# Swapping side chains on a nanobody against an enoyl-CoA hydratase-related protein

A helix leucine, within reach of both the nanobody's CDR1 and its CDR3, is the landmark of this site on an enoyl-CoA hydratase-related protein from Actinomycetes. All structures and outcomes here are computed predictions, and none is measured.

Target: MPTLTKDSTVWTLDLGSDENRFHPEWLEQTDALLDEIADSTEPAVLVTAGSGKFFSNGLDLEWLGANGDRLGWYVDRIHALFAKVLTLPVPTVAAVNGHAFGGGAMLAMAHDFRVMREDRGFFCFPRSTSTSRSPPGCPP

Starting nanobody: QVQLQESGGGLVQAGGSLRLSCAASGSITNMDIMGWYRQAPGKQREFVAISHEDDTYYAGSVKGRFTISRDNAKNTVYLQMNSLEPEDTAVYYCNVYANYTNYWGQGTQVTVSA

Folding the sequences together gives this model.
């Protein structure tokens, strides 16, 4: 589950320590945390990262498989998350700590800036084609 | 207007294989999320497999035996079914999310005999 911490002007959104998939509860909590920094009246910067192996693997396919009749609602919630990050009234940085696949890479792209660890070469953007694979090092 | 047409169902003996196809036609330009569901007589429809981009998830009862795949050039999603068991007997439905709309096919019968 995501958490938000503040250290002076730097607010850190921790996406979680697992695959950080977009479960509806995860989306609801993330939305609420983003509202906290959006409502801030002082100078602030948002830094978003995962605390484990992944930044985010995107869609929660397990939940969605069990809830296929809610697919339109689910996609709308995810688009609302991306729009909220994109329109935040503070500078945003995605600190890509590990794997970012599919919708997770799109979440990173919604930030103003992206930074990667120098020892990690396996960040995978969806690259405008849904079937094109990134270079080697982008496993499922 | 998108139409989904399943094919590839039929009768097969236990241990056999089938490949289901689901071709999307009409004004679809990209298939976003694709899945397969099944319904046995007297049971609720159940999840089989789902795909988004290169990511996939399978129901536990079919994992390792079934493989979902897609051919975006043909707007077609596939379900390769190996090591079939009588418990796999059902009508299989294709599901595609595209053009902001959730589409379902009419289904194709799969029957696995002992």
């Amino acid at each position: 589950m995501p958490t938000l911490t503040k250290d002076s002007t730097v607010w850190t959104l921790d996406l979680g320590s697992d695959e950080n998939r977009f479960h509806p509860e995860w989306l609801e909590q993330t939305d609420a945390l983003l509202d906290e920094i959006a409502d801030s009246t002082e100078p602030a910067v948002l830094v978003t990262a995962g605390s484990g192996k992944f930044f985010s693997n995107g869609l929660d396919l397990e939940w969605l498989g069990a809830n296929g009749d809610r697919l339109g609602w689910y996609v709308d919630r995810i688009h609302a998350l991306f729009a909220k990050v994109l329109t935040l009234p503070v500078p945003t940085v995605a600190a890509v700590n590990g794997h970012a696949f599919g919708g997770g890479a799109m979440l990173a792209m919604a930030h103003d800036f992206r930074v990667m660890r120098e020892d990690r070469g396996f960040f995978c953007f969806p690259r405008s084609t849904s079937t094109s694979r990134s270079p080697p090092g982008c496993p499922p | 207007q998108v139409q989904l047409q399943e094919s590839g169902g039929g009768l097969v003996q236990a241990g056999g294989s089938l490949r289901l196809s689901c071709a999307a036609s009409g004004s679809i330009t990209n298939m976003d999320i694709m899945g397969w569901y099944r319904q046995a007589p007297g049971k609720q429809r159940e999840f089989v497999a789902i795909s988004h981009e290169d990511d996939t998830y399978y129901a536990g009862s079919v994992k390792g035996r079934f493989t979902i795949s897609r051919d975006n050039a043909k707007n077609t999603v596939y379900l390769q079914m190996n090591s079939l068991e009588p418990e796999d007997t059902a009508v299989y439905y294709c599901n595609v999310y595209a053009n902001y709309t959730n589409y379902w096919g009419q289904g194709t019968q799969v029957t696995v005999s002992a």

Numbering runs sequentially along each chain, without an antibody scheme. That leucine is target Leu71; the binder's CDR2 lies over target Leu59, Leu61 and Leu64 and reaches Arg21. Every swap is in the binder, and each variant is built on and compared with the incumbent, the best design so far.

## D55Q+Y57H+N102Q

What is the likely effect of D55Q+Y57H+N102Q?

Result: Likely a gain in binding, and this becomes the incumbent. In CDR2, Asp55 forms a salt bridge with target Arg21 and touches Leu61; neutral Gln55 instead hydrogen-bonds to Arg21 and the target's Asn57 backbone. Binder His57 keeps the tyrosine's contacts with target Leu61 and Glu62, while Gln102 in CDR3 keeps the asparagine's with Gly68 and Leu71. Glutamine's reach may help at 55, though no swap is isolated.

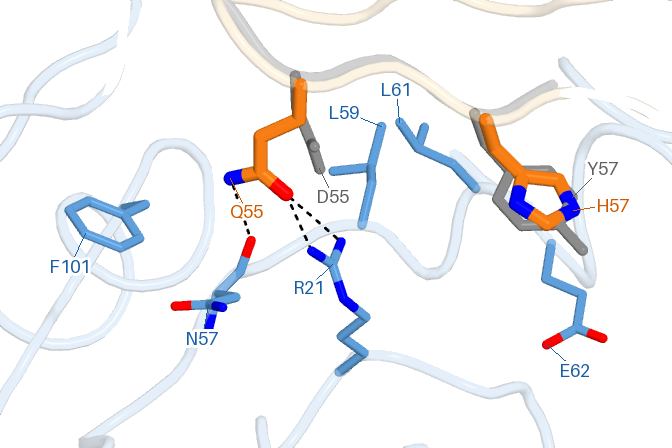
D55Q and Y57H near target Arg21, Asn57, Leu61 and Glu62, with old side chains gray, new ones orange and target residues blue. Only one of the repeated predictions is pictured each time, with dashes for its possible hydrogen bonds; the text follows the consensus of the predictions, so the two can differ.

## H52A+N95Q

Which binds more strongly, H52A+N95Q or the incumbent?

Result: The variant is predicted to be stronger and takes over. In CDR3, Asn95 only grazes target Gly68 and Leu71, whereas the longer Gln95 bonds to the Gly68 backbone and rests against Leu71. In CDR2, Ala52 gives up most of histidine's contact with target Leu59 and Leu61. Removing the ring may let the loop resettle: binder Glu53 moves onto target Leu59 and Gly102, as it and Asp54 lose polar links to Arg127.

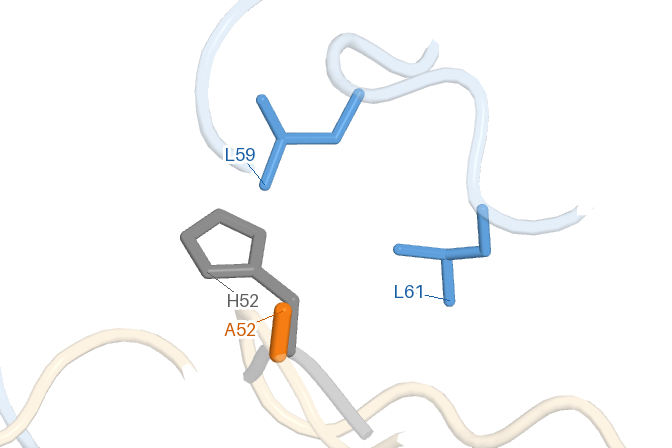
H52A beside target Leu59 and Leu61.

## T56M+N99R+Y100G

Does T56M+N99R+Y100G give the target a stronger partner?

Result: Yes, a stronger one by prediction, and all three swaps carry forward. Position 56 in CDR2 only brushes target Leu61, before and after. In CDR3, position 99 has no lasting contact either way, and Gly100 loses tyrosine's contact with target His79. Elsewhere, binder Ile50 reaches target Gly65, and binder Gln102 trades backbone bonds at Asp69 and Gly72 for one at Gly68. The swapped residues' own contacts don't explain the gain.

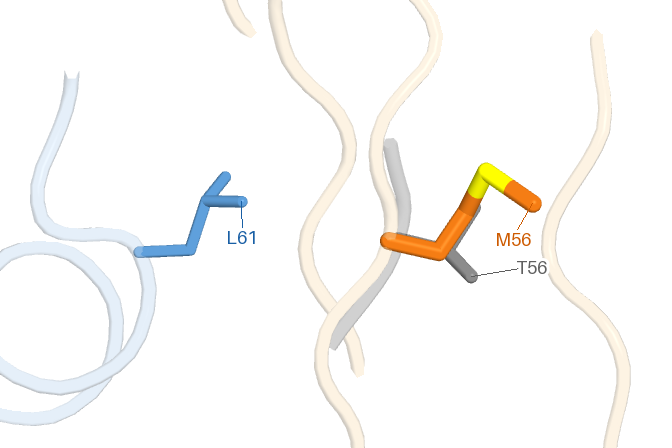
T56M beside target Leu61.

## E53S+H57K+Y97W

With E53S+H57K+Y97W, is binding tightened or loosened?

Result: Greatly loosened, by the look of the prediction. The incumbent's Glu53 lies against target Leu59, Gly102 and Pro126 and bonds to the Gly103 backbone. Its His57 covers target Leu61 and Glu62, and its CDR3 Tyr97 covers Leu71, Gly72 and Val75. The variant has no reliable placement, so a short serine, flexible lysine or bulky tryptophan could each be responsible.

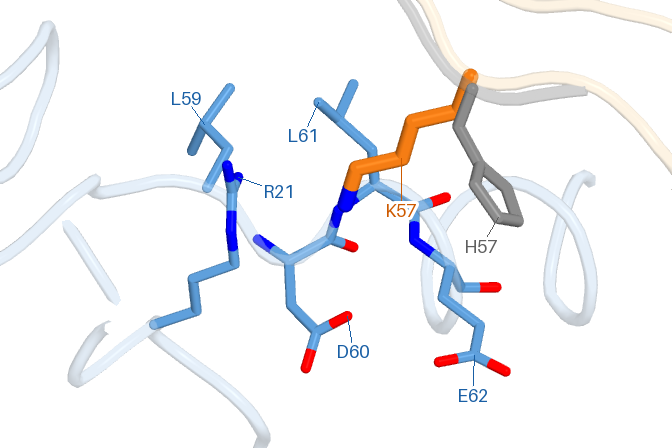
H57K near target Leu59, Leu61 and Glu62, with the variant laid onto the earlier design's pose.

## E53T+Q55V+Q95A

Assume E53T+Q55V+Q95A is introduced. Is binding predicted to drop?

Result: Yes, sharply, and the model cannot dock the variant with confidence. All three original side chains bond to target backbone: Glu53 at Gly103, Gln55 at Asn57 and Gln95 at Gly68. Threonine is shorter, and valine and alanine have no polar tip, so these links are plausibly lost together.

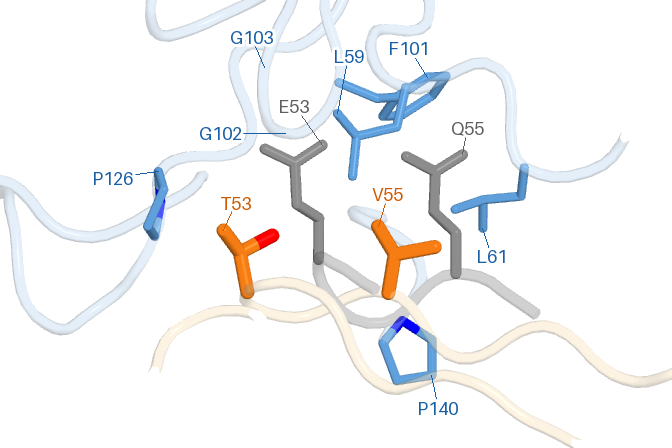
E53T and Q55V near target Leu59, Leu61, Gly103 and Pro126.

## I50L+E53Q+Y97D

Is I50L+E53Q+Y97D a good or bad idea for binding?

Result: A bad one; predicted binding falls steeply. Gln53 retains all of glutamate's contacts, without its charge. Leu50 in CDR2 holds target Leu61 and Leu64 but loses Gly65, and Asp97 keeps only Leu71. A small carboxylate probably covers the target's nonpolar helix face poorly, although the other swaps may contribute.

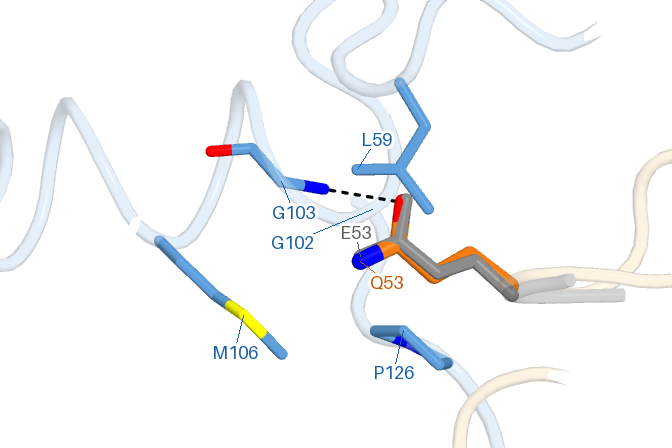
E53Q among target Leu59, Gly102, Gly103 and Pro126.

## E53G+D54E+Y97D

What is E53G+D54E+Y97D likely to do?

Result: Likely a large loss in binding, with no trustworthy bound arrangement. Gly53 has no side chain to reach target Gly103, and Asp97 again removes the ring. Glu54 lengthens a CDR2 aspartate that, in the incumbent, bonds to the target's Arg127 backbone and touches Pro140. Their separate costs are unknown.

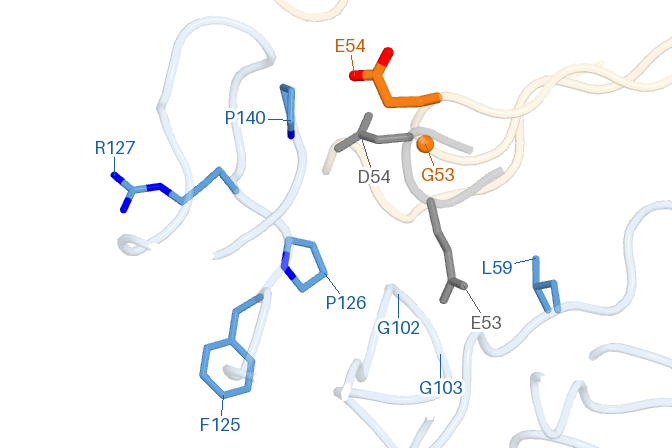
E53G and D54E near target Gly103, Pro126, Arg127 and Pro140.

## E53M+Y97S

How does E53M+Y97S rank against the incumbent?

Result: The incumbent is predicted to bind far more strongly. Met53 still touches target Leu59 and Gly102 but loses Pro126 and the Gly103 bond, suggesting that length without a polar tip is insufficient. Ser97 reaches only target Leu71. Binder Gln55 and Gln95 also lose their bonds to Arg21 and Gly68.

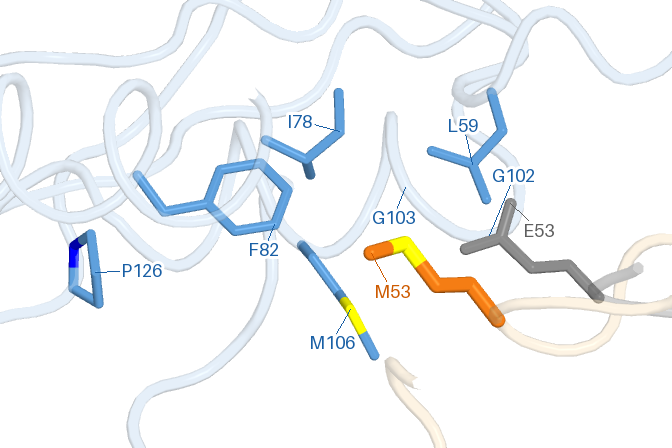
E53M among target Leu59, Gly102, Gly103 and Pro126.

## E53D+Q55D+H57Y

Would E53D+Q55D+H57Y make a stronger partner?

Result: No, a much weaker one is predicted. Asp55 regains the salt bridge with target Arg21 and touches Leu61 and Phe101, but loses the Asn57 backbone bond. Binder Tyr57 matches histidine's contacts. Asp53, one carbon shorter than glutamate, retains only target Gly102, so keeping the charge apparently cannot replace reach.

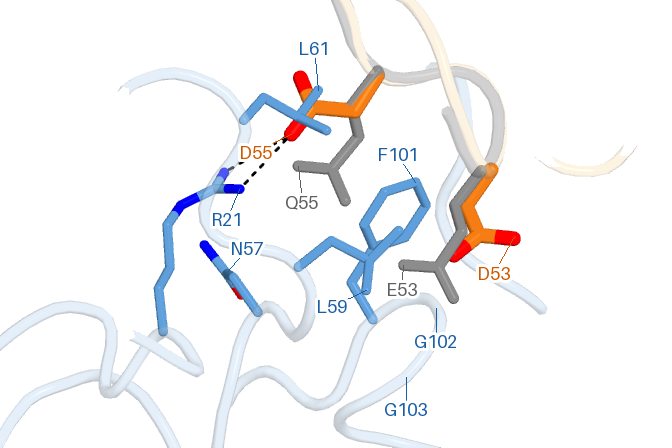
E53D and Q55D near target Arg21, Asn57, Leu59 and Gly102.

## D54N+Y97R+Q102N

Does D54N+Y97R+Q102N tighten or loosen binding?

Result: It loosens it, in the model. Asn54 only skims target Arg127 and leaves Pro140. Arg97 keeps target Leu71 and Val75, perhaps through its long stem, but misses Gly72. Binder Gln102 bonds to the target backbone at Gly68 and Leu71 and touches Asp69; the shorter Asn102 merely leans on Leu71.

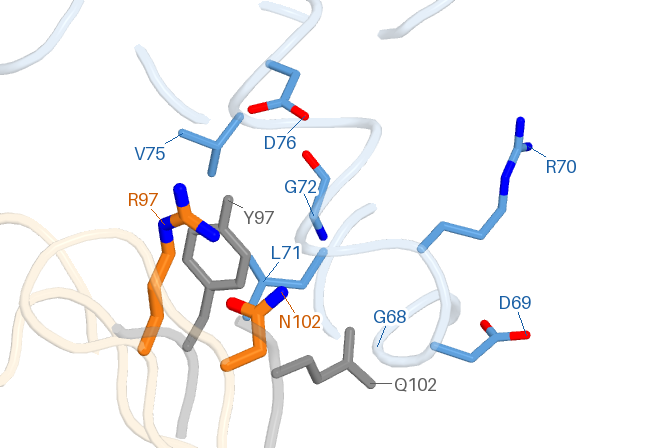
Q102N and Y97R near target Gly68, Leu71, Gly72 and Val75.

## Y97F+Q102Y

Is binding predicted to drop with Y97F+Q102Y?

Result: Yes, by a wide margin. Phe97 lacks only tyrosine's hydroxyl, and keeps target Leu71 and Val75 while losing Gly72. Binder Tyr102 touches target Leu71 but makes neither of glutamine's backbone bonds, and binder Gln95 slips off Leu71. Aromatic bulk seems a poor substitute for polar groups here.

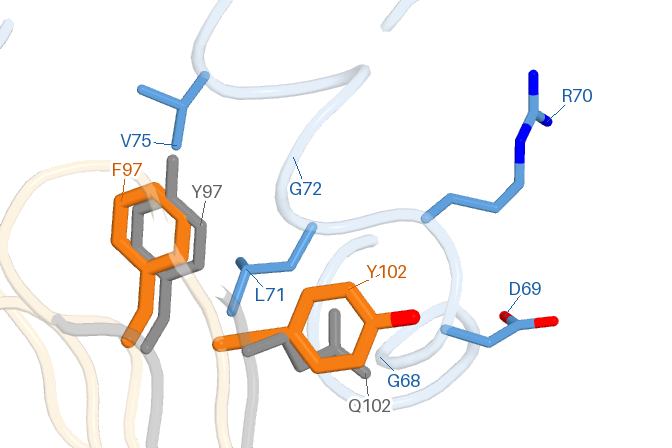
Q102Y and Y97F near target Gly68, Leu71, Gly72 and Val75.

## H57Y+Q95S

Is H57Y+Q95S good or bad for binding?

Result: Bad; expected affinity drops heavily. Binder Tyr57 still covers target Leu61 and Glu62, but Ser95 loses steady contact with the target, presumably being too short for Gly68 and Leu71. Binder Ile33 also leaves target Leu64, and framework Tyr37 loses its bond to the Gly65 backbone. The contacts point toward position 95, without isolating it.

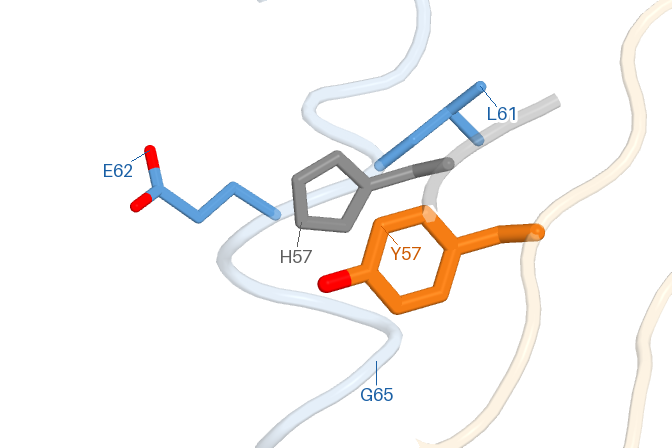
H57Y beside target Leu61, Glu62 and Gly65.

## Q55S+Q95E

What is the likely effect of Q55S+Q95E?

Result: Likely a loss in binding. Ser55 gives up the bonds to target Arg21 and Asn57 and just brushes Leu61. Glu95 stays against target Leu71 but loses the Gly68 backbone bond. Glutamine's amide can donate a hydrogen bond to a backbone carbonyl and a carboxylate cannot, which may explain that change.

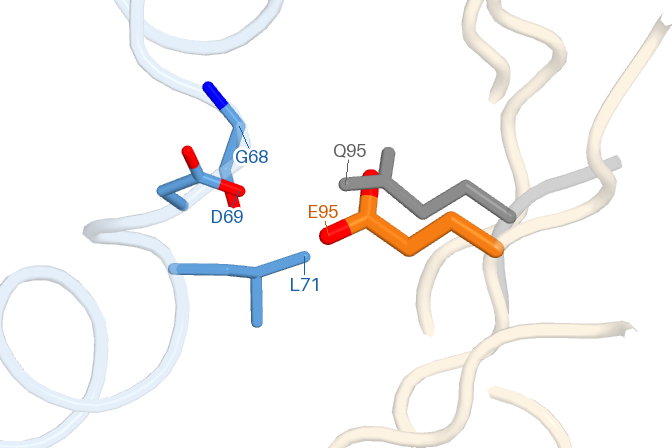
Q95E beside target Gly68, Asp69 and Leu71.

## E53D+Y97H

Which binds more strongly, E53D+Y97H or the incumbent?

Result: The incumbent, by a large predicted margin. Here Asp53 keeps the target's Gly103 bond and touches Gly102 and Pro126, but misses Leu59. The smaller His97 ring holds target Leu71 and Val75 without Gly72, and binder Gln102 loses its Gly68 bond. The Gly103 bond alone does not appear sufficient.

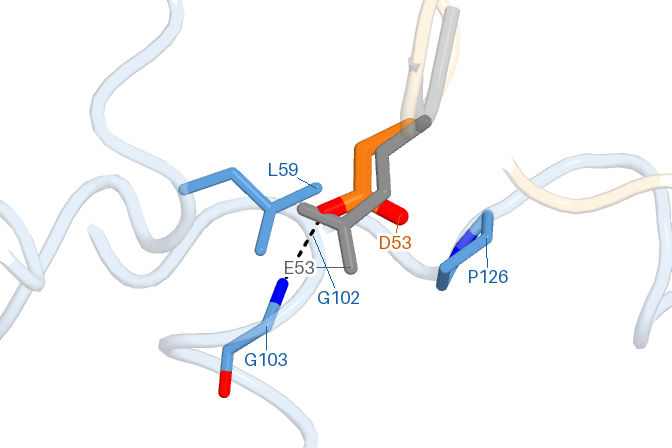
E53D among target Leu59, Gly102, Gly103 and Pro126.

## I33T+S51G

Does I33T+S51G give the target a stronger partner?

Result: No, the prediction is far weaker. Ile33 in CDR1 spans target Leu64 and Leu71; the smaller, more polar Thr33 reaches only Leu71. Position 51 has no lasting target contact before or after, though glycine could loosen CDR2. Binder Asp54 and Gln102 each lose a backbone bond, hinting at a wider shift.

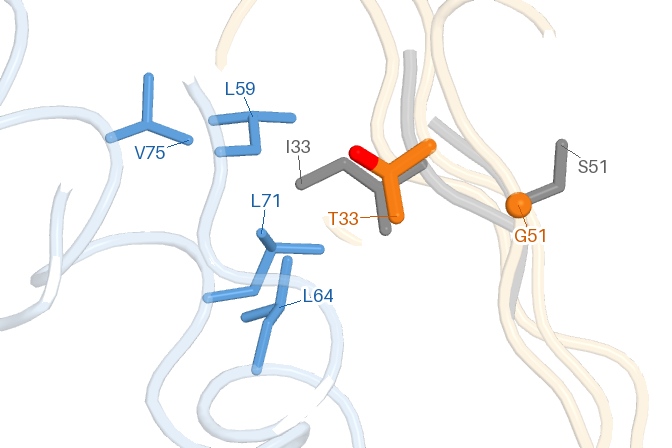
I33T and S51G near target Leu59, Leu64, Leu71 and Val75.

## E53D+Q55E

With E53D+Q55E, is binding tightened or loosened?

Result: Loosened, according to the model. Glu55 forms a salt bridge with target Arg21 but lacks glutamine's bond to the Asn57 backbone. Asp53 keeps target Gly102 and Pro126, losing Leu59 and the Gly103 bond. Whatever the charge pair adds, it seems not to cover these losses.

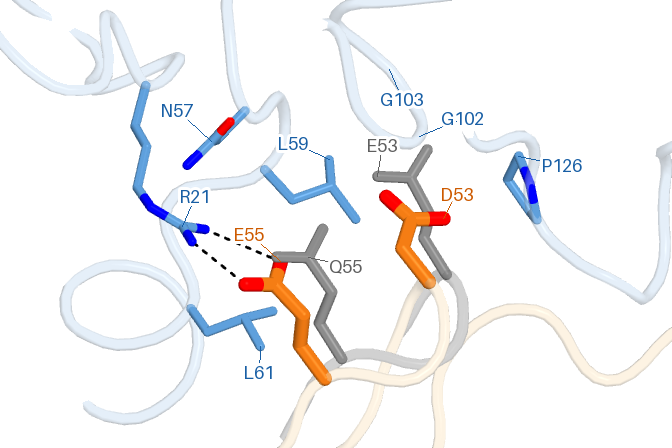
E53D and Q55E near target Arg21, Asn57, Leu59 and Gly103.

## E53D+H57A

Assume E53D+H57A is introduced. Is binding predicted to drop?

Result: Yes, substantially. Asp53 touches only target Gly102, and binder Ala57 keeps target Leu61 but loses Glu62. Binder Asn30 picks up target Arg127, while Asp54 and Gln95 lose their backbone bonds. Shortening both CDR2 side chains may unsettle the broader interface.

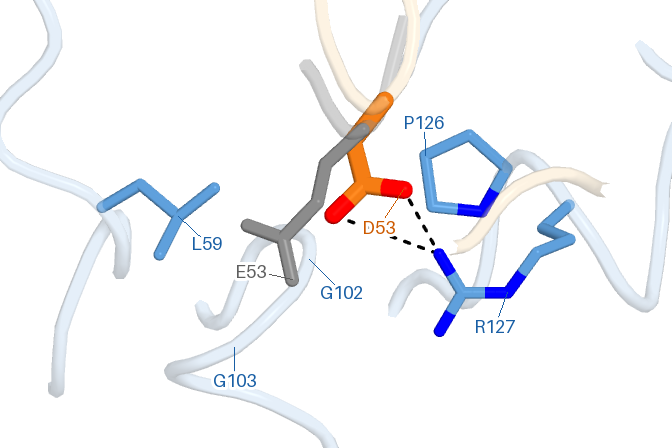
E53D near target Leu59, Gly102, Gly103 and Arg127.

## What this target wants from a binder

The best design carries H52A+D55Q+T56M+Y57H+N95Q+N99R+Y100G+N102Q. It is predicted to bind far better than the start, with a confidently modelled interface.

Final nanobody: QVQLQESGGGLVQAGGSLRLSCAASGSITNMDIMGWYRQAPGKQREFVAISAEDQMHYAGSVKGRFTISRDNAKNTVYLQMNSLEPEDTAVYYCQVYARGTQYWGQGTQVTVSA

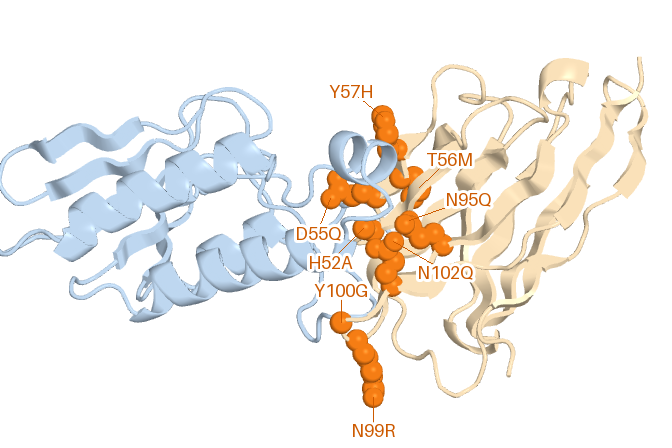
The final complex, with the target pale blue, the binder pale orange and side chains that differ from the start as orange spheres.

Because swaps always come in groups, preferences at single positions remain inferences. The predictions favor nonpolar cover for the target's leucines: binder Ile33 over Leu64 and Leu71, Ile50 over Leu61 and Leu64, and Tyr97 across Leu71, Gly72 and Val75. Binder His57 covers target Leu61 and Glu62, and framework Tyr37 and Phe47 meet Gly65.

They also favor polar side chains that reach the target's backbone: binder Glu53 to Gly103 while lying against Leu59, Asp54 to Arg127, Gln55 to Asn57 as well as the Arg21 side chain, and Gln95 and Gln102 to Gly68. Small Ala52 may leave room for this arrangement.

The predictions disfavor the variants that replace Glu53 or Tyr97, even conservatively, shrink Ile33, or trade those glutamines for shorter, acidic or aromatic residues. A salt bridge to target Arg21 is not worth chasing at the expense of the backbone bonds.